Designing a minibinder against a RidA family protein

The surface covered by this binder was made of helices and their adjoining loops on a RidA family protein from Pseudomonadota. It mixed charged side chains with small nonpolar ones and exposed stretches of backbone. The binder, an 89-residue miniprotein, faced it with a sheet of strands and the loops between them.

Target sequence: MLDVVDITNAQSPCPAVPSGGFPREYRHPSIDIGCAMEYLESNTRYSKAVVHGDTVYLAGQVAQDPGVDAAGQARQVLEQIDELLGRCGSDKSRVISALVLLKDMRDLDAVNTIWDAWVVPGRMPTRTPMEARLADPRFLVEIQIVAAR

Starting binder sequence: MKITDEELRELLEEILKEIGLDVSEFEIVKKMSVKSSSKGVEEIFAANLLSEDGRAISVILERMKKGEDILTISYGNKTYKRRVPKLNQ

Predicted starting complex, target first:
């Protein structure tokens, strides 16, 4: 008689489904047919990167050789970020958000010098610099990135 | 120390050509430098270049206290390094 044409309001799946089809049996629309998850360089504690659908989340990056000043550490950090983004199918033109952690805010101008050369003009991400006690006293800079791919 | 646009383009021309880029297609949109306290490094010069079609090149030049300087280019998600002769030294 009357059909229930529009009963799908509570049944929307995650919009970023990467593969070609849903399972033939569909249990509940609000049950997450989750966006694809990819994990890069995981250990027993964390991953260096996690990709969820079209979004890339990087672990905070610190310099591999922290025996240099803040500008030098920032250069290493941003090079590491470039490499990780590339492995996730992304690049610095697609960065959405950056959290810039400094051991000492007096280093901000030096870090900004490196940062300003690194960003893609017209595609600067959101950015929050702040002071923080980092995991090792030699680290002067740590940068956490979220990017699109 | 200051590096002119012309000096910067001359410095970049060969390395950009090696990676398939023509320096003449890029405008230098920002140049800056900062003194370095790192051992062996006197100053870091940085620049950002942009083409009309939106390609961007990041340039870092580490001015070494002794020997050749170190040029680093970042393009997309790749990084290229070269030792280069000192400019205006």

All structures and changes in binding described here were predicted, and none was measured. A script chose the substitutions, and each trial was built on and compared with the best design so far, called the reference. At first this was the starting binder.

Trial 1. A47G and K81Y were made together. The binder's Ala47, in strand 2, only grazed the target's Ala117, while its Lys81, in strand 5, formed a salt bridge with the target's Glu79 close to the like-charged Arg75. The pair was predicted to impair binding, and the variant could not be placed reliably on the target. Tyrosine cannot make the salt bridge and glycine tends to loosen a strand, so either could have been responsible.

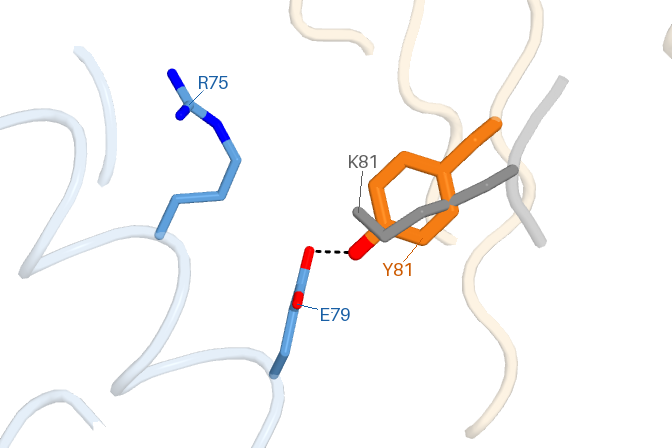
K81Y beside the target's Arg75 and Glu79, with the old side chain in gray, the new one in orange and target residues in blue. Throughout, dashed lines are the polar contacts of just the one model drawn; the description keeps to bonds found in a majority of the models.

Trial 2. R55E reversed a charge in the binder's strand 3, where Arg55 had no lasting contact with the target. It was predicted to be damaging, and the bound arrangement became uncertain. The contacts did not explain this, although the change in overall charge may have mattered.

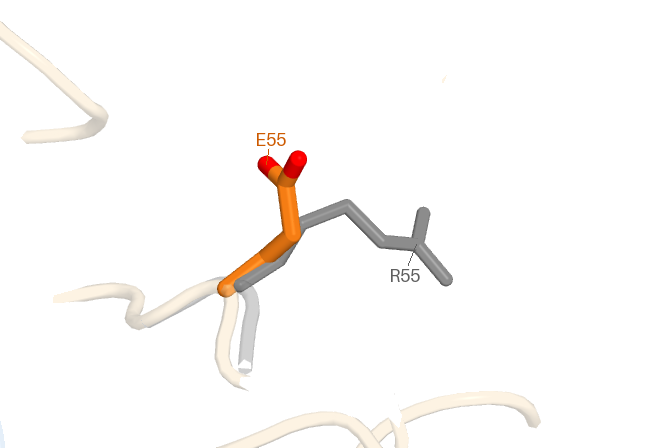
R55E, with no target residue near enough to draw.

Trial 3. M32F put an aromatic ring in strand 1, where the binder's Met32 lay against the target's Thr113, Asp116 and Ala117. Binding was predicted to be impaired, with no dependable model of the complex. A rigid ring may have fitted this helix surface less well than a flexible chain.

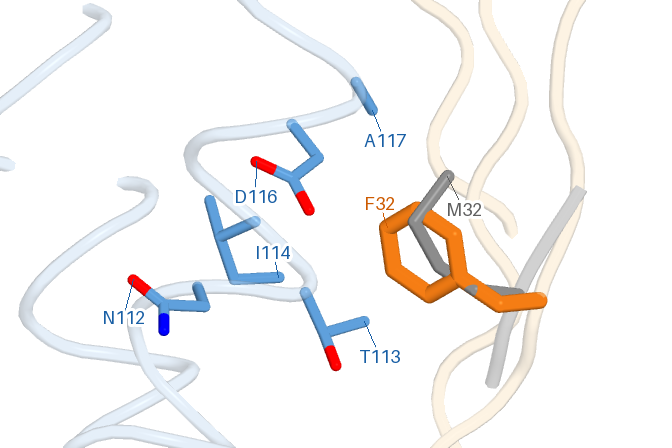
M32F laid onto the earlier design's pose, with the target's Asn112, Thr113, Ile114, Asp116 and Ala117.

Trial 4. S37A removed the hydroxyl from the binder's Ser37, a loop residue whose backbone hydrogen-bonded to the target's Asp69. The substitution was predicted to be damaging and left the binder's position in doubt. Alanine has the same backbone, so any effect was probably indirect, perhaps through the shape of the loop.

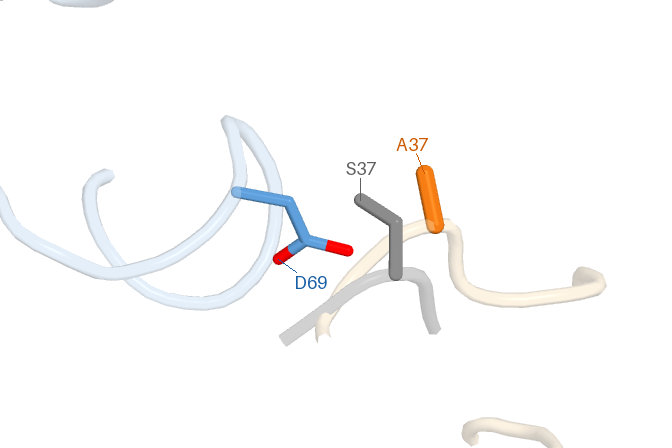
S37A near the target's Asp69.

Trial 5. N48L and N77L replaced two binder asparagines. Asn48, in strand 2, hydrogen-bonded to the target backbone at Asp116, Ala117 and Val119 and rested against Ala117 and Pro121. Asn77, in a loop, touched the target's Gly86 and hydrogen-bonded to the backbone of Ser90. Together the substitutions were predicted to impair binding, and no clear binding mode emerged. Leucine is close to asparagine in size but lacks its amide, so lost hydrogen bonds at either site were a likely cause.

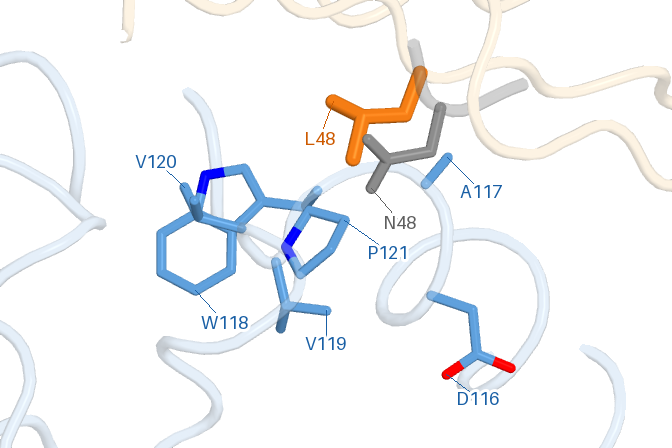
N48L beside the target's Asp116, Ala117, Trp118, Val119, Val120 and Pro121.

Trial 6. G76L added a side chain to a binder loop where Gly76 just brushed the target's Asp82, Asp91 and Lys92. It was predicted to improve binding and became part of the reference. Leu76 settled against the target's Asp91, and the binder's neighboring Asn77 gained contact with the same residue. The leucine probably filled spare room at the edge of the interface, since even a charged residue offers carbon atoms to lean on.

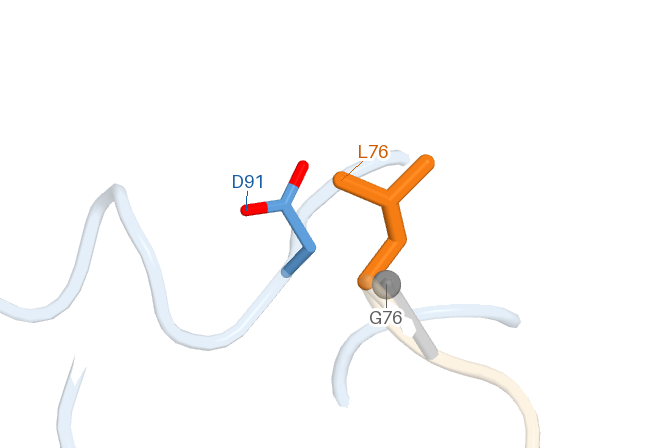
G76L next to the target's Asp91.

Trial 7. M32E placed an acid where the binder's Met32 met the target's Thr113, Asp116 and Ala117. This was predicted to be advantageous and was carried forward. Glu32 stayed against Thr113 and added a hydrogen bond to it, though it also brought a negative charge close to Asp116. The new bond apparently outweighed that repulsion, which the binder's Lys30 may have eased through its salt bridge with Asp116.

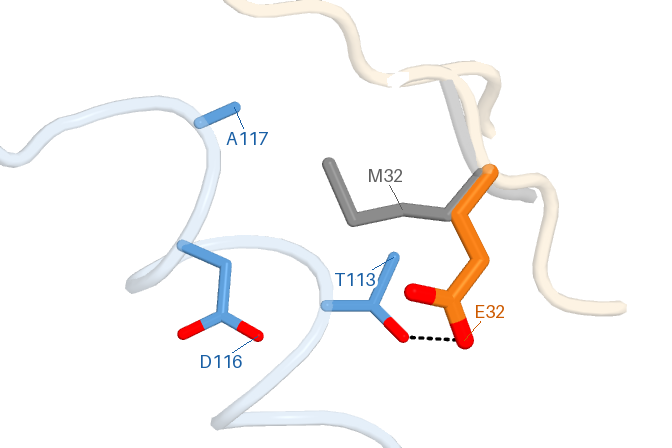
M32E with the target's Thr113, Asp116 and Ala117.

Trial 8. A56N and N77M were combined. The binder's Ala56, in strand 3, sat against the target's Val120, and its Asn77 touched Gly86 and Asp91 while bonding to the Ser90 backbone. The pair was predicted to be severely damaging, and the complex could not be modelled with confidence. A polar group facing valine and the loss of the amide at binder position 77 were both plausible causes, but could not be separated.

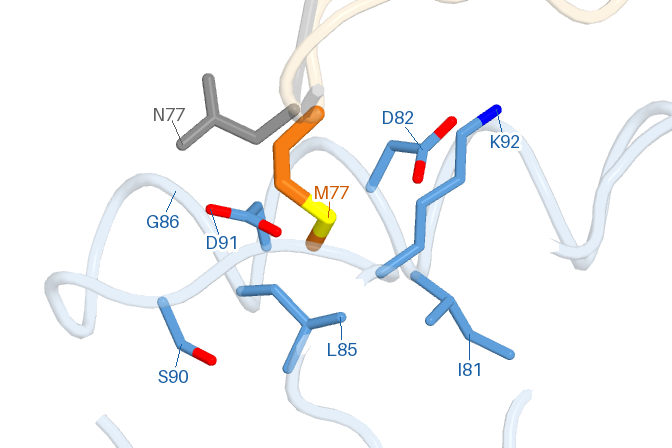
N77M laid onto the earlier design's pose, with the target's Ile81, Asp82, Leu85, Gly86, Ser90, Asp91 and Lys92.

Trial 9. A56L and S74R enlarged two small binder residues: Ala56, against the target's Val120, and Ser74 in strand 4, which hydrogen-bonded to the target's Asp82 and Lys92. They were predicted to impair binding greatly, leaving no trustworthy placement. Either side chain may have been too large, and arginine could also have been repelled by Lys92. Both replacements of Ala56 came with a second substitution, so its own role stayed unresolved.

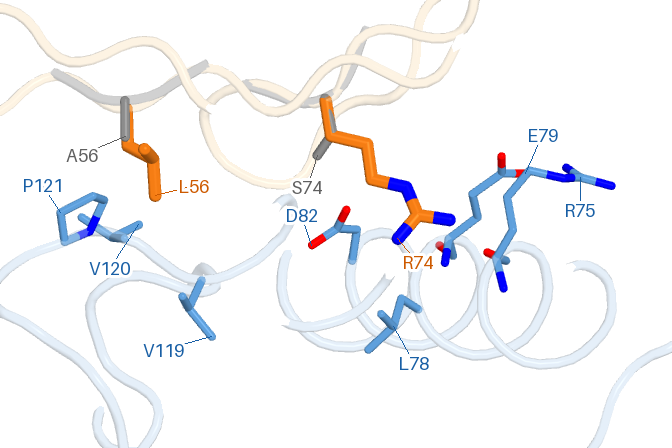
S74R and A56L laid onto the earlier design's pose, with the target's Arg75, Leu78, Glu79, Asp82, Val119, Val120 and Pro121.

Trial 10. T4S trimmed a methyl group from Thr4, a loop residue near the binder's N-terminus that made no regular contact with the target. It was predicted to be tolerated, with binding about the same, and the reference kept its threonine. Ser4 also stayed clear of the target, so a neutral result was unsurprising for so conservative a change.

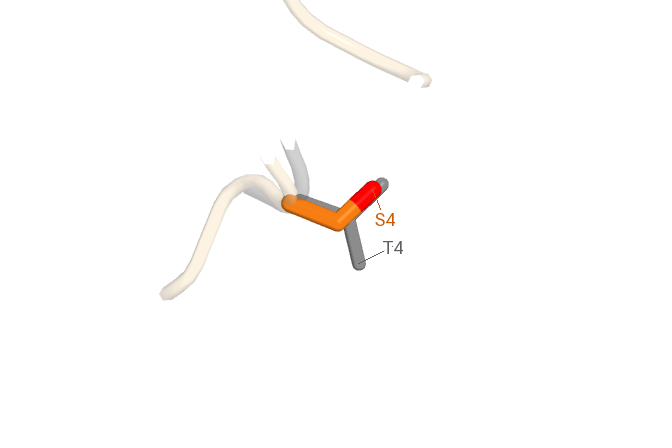
T4S, with no target residue close enough to show.

Trial 11. F26Y and G40D changed two binder loop residues, neither of which had a persistent contact with the target. The pair was predicted to improve binding, and both entered the reference. Tyr26 and Asp40 formed no persistent contacts either, so the interface offered no explanation. An effect on the binder's own shape or charge was possible, and neither substitution could be credited alone.

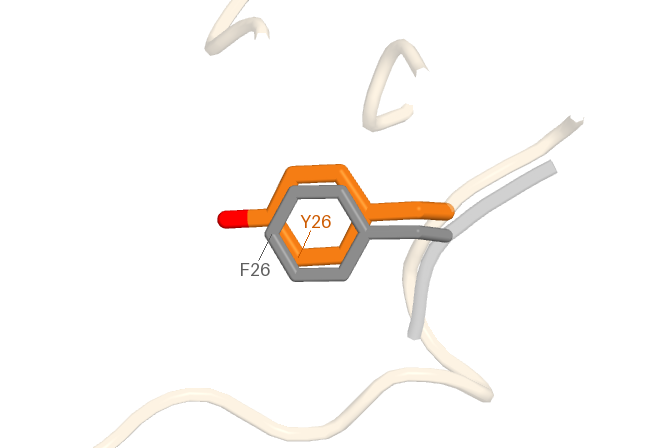
F26Y, with no target residue within drawing range.

Trial 12. K81T shortened the binder's Lys81, which paired with the target's Glu79 near Arg75. It was predicted to be damaging. Thr81 had no stable contact with the target, suggesting that the salt bridge was worth more than relief from the nearby positive charge. That also fitted trial 1, where the lysine was lost alongside another change.

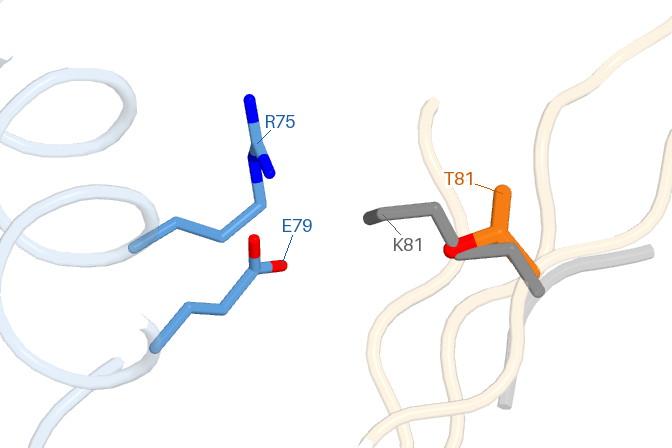
K81T near the target's Arg75 and Glu79.

Trial 13. S36K put a long, positive side chain in place of the binder's Ser36, a loop residue hydrogen-bonded to the target's Asp69. Binding was predicted to be strongly impaired, and the binder found no well-defined position. Although lysine complements aspartate in charge, it was probably too long to reproduce the close bond made by a hydroxyl.

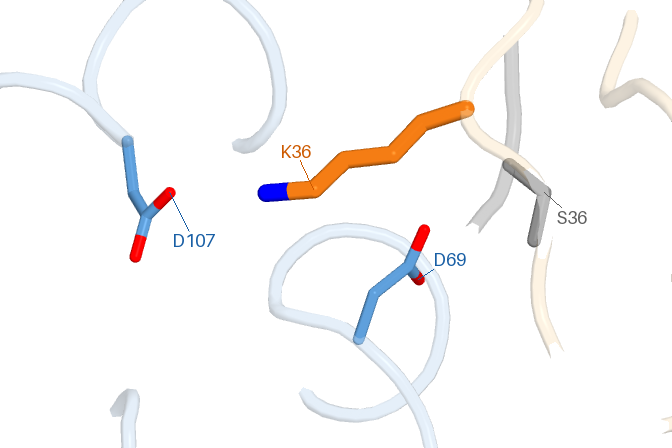
S36K laid onto the earlier design's pose, with the target's Asp69 and Asp107.

Trial 14. N48V altered only the binder's Asn48, which bonded to the target backbone at Asp116, Ala117 and Val119 and touched Ala117 and Pro121. It was predicted to be highly damaging, with no reliable bound structure. Like the leucine of trial 5, valine has no side-chain group for hydrogen bonding, and it probably left the backbone at the end of this target helix without a partner.

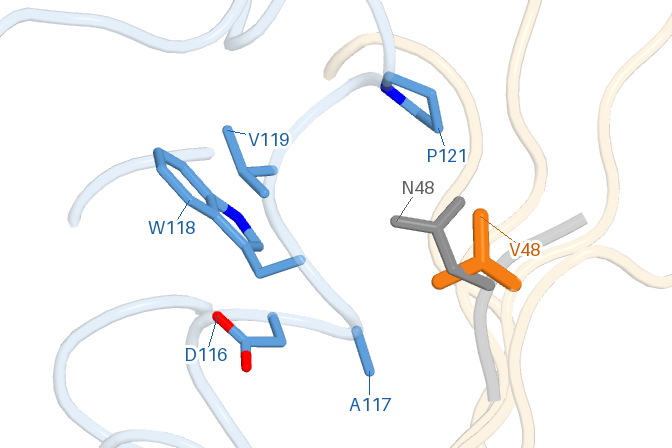
N48V beside the target's Asp116, Ala117, Trp118, Val119 and Pro121.

Trial 15. E32Y replaced the binder's Glu32, which lay against and hydrogen-bonded to the target's Thr113, near Asp116. It was predicted to impair binding sharply, and the docking became uncertain. Tyrosine can hydrogen-bond too, but it fared poorly, as phenylalanine had. The site seemed to prefer a slim, flexible chain such as methionine or glutamate to a ring.

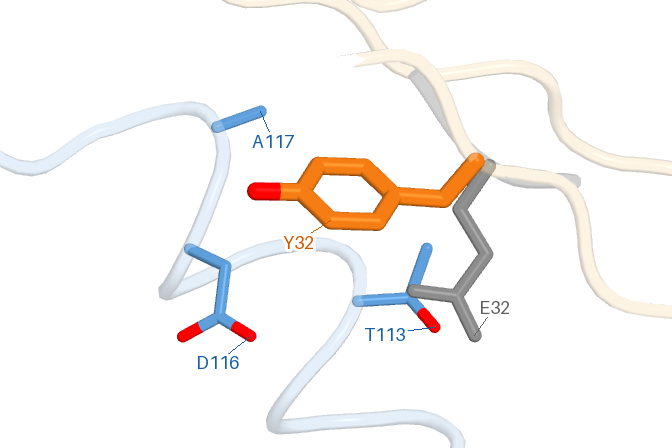
E32Y with the target's Thr113, Asp116 and Ala117.

Trial 16. N77A cut back the binder's Asn77, which touched the target's Gly86 and Asp91 and bonded to the Ser90 backbone. The prediction was of severe damage to binding, and no convincing complex was obtained. This trial isolated a position previously changed only in pairs. Alanine, leucine and methionine all lack the amide, which pointed to the backbone hydrogen bond as the important feature.

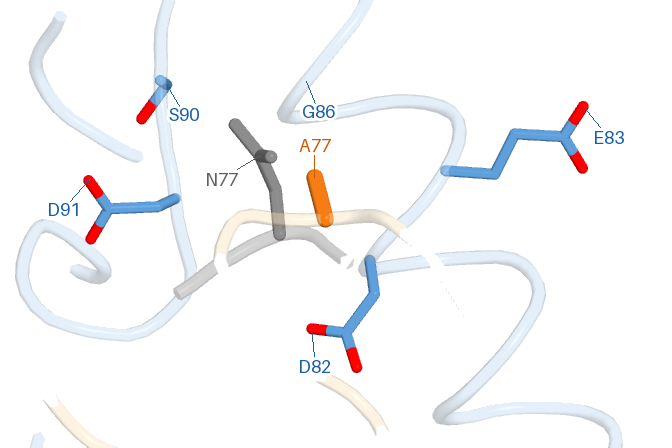
N77A near the target's Asp82, Glu83, Gly86, Ser90 and Asp91.

Trial 17. E62W was made in strand 3, where the binder's Glu62 ran alongside the target's Arg75 and formed a salt bridge with it. It was predicted to be very damaging, and the binder's placement was left unsettled. Tryptophan can stack on arginine, but here it probably could not make up for the lost charge pair, and its bulk may have crowded the site.

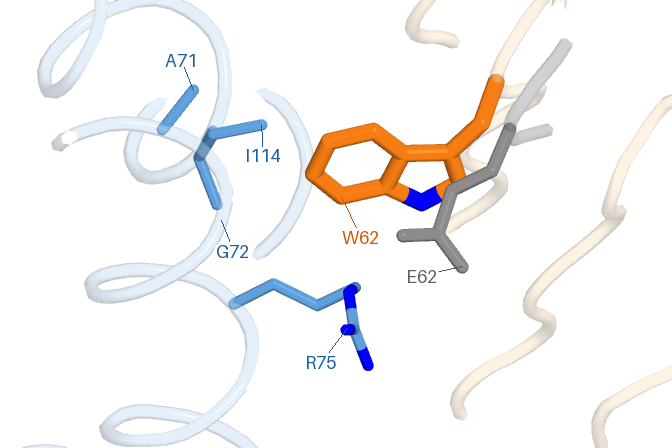
E62W with the target's Ala71, Gly72, Arg75 and Ile114.

Trial 18. V34G removed the side chain of the binder's Val34, which nestled against the target's Ala110 and Thr113 from strand 1. It was predicted to impair binding heavily, with no credible bound model. Glycine gave up a nonpolar contact and probably also weakened the strand, which valine's branched shape favors.

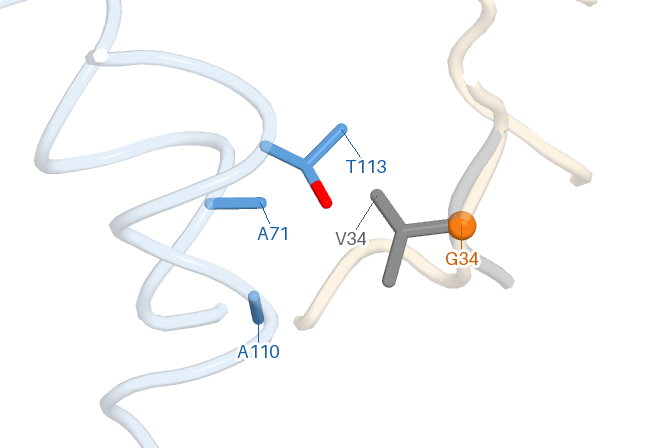
V34G laid onto the earlier design's pose, with the target's Ala71, Ala110 and Thr113.

The best design overall was the reference from trial 11, carrying F26Y, M32E, G40D and G76L. It was predicted to bind far better than the starting binder, and its interface was modelled with confidence.

Final binder sequence: MKITDEELRELLEEILKEIGLDVSEYEIVKKESVKSSSKDVEEIFAANLLSEDGRAISVILERMKKGEDILTISYLNKTYKRRVPKLNQ

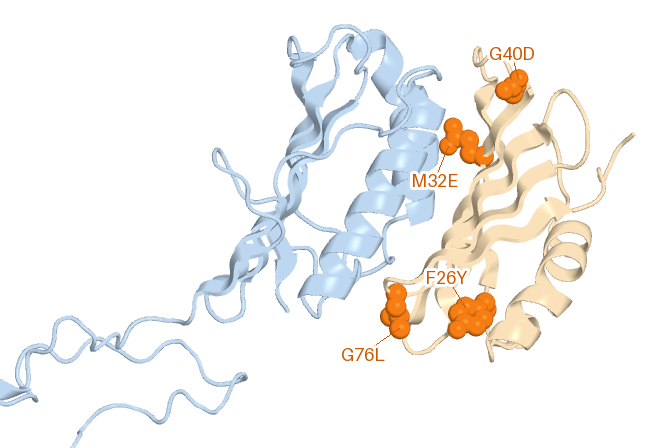
The final complex, with the target in pale blue, the binder in pale orange and side chains that differ from the start as orange spheres.

The predictions favored a binder that met this target's exposed backbone with asparagine amides: Asn48 at the target's Asp116, Ala117 and Val119, and Asn77 at its Ser90. They favored serines in the binder loop at the target's Asp69, and charge pairs from the binder's Glu62 to Arg75 and its Lys81 to Glu79. Near the target's Thr113, the preferred binder residues were a flexible, hydrogen-bonding glutamate at position 32 and a compact, nonpolar valine at 34. A leucine at binder position 76 suited the room beside the target's Asp91.

Other contacts in the final model were less well tested. The binder's Ala56 and Ser74 were changed only in pairs, while its Lys30 salt bridge to Asp116 and the contacts of its Ile44, Leu50 and Ile60 with the target's Ala71, Pro121 and Ile114, respectively, were never probed. The predictions argued against nonpolar replacements for either asparagine, aromatic rings at binder positions 32 and 62, lysine at 36, glycine at 34 and giving up the tested salt bridges. Residues without a target contact also shifted predicted binding in both directions, so they could not be assumed free to change.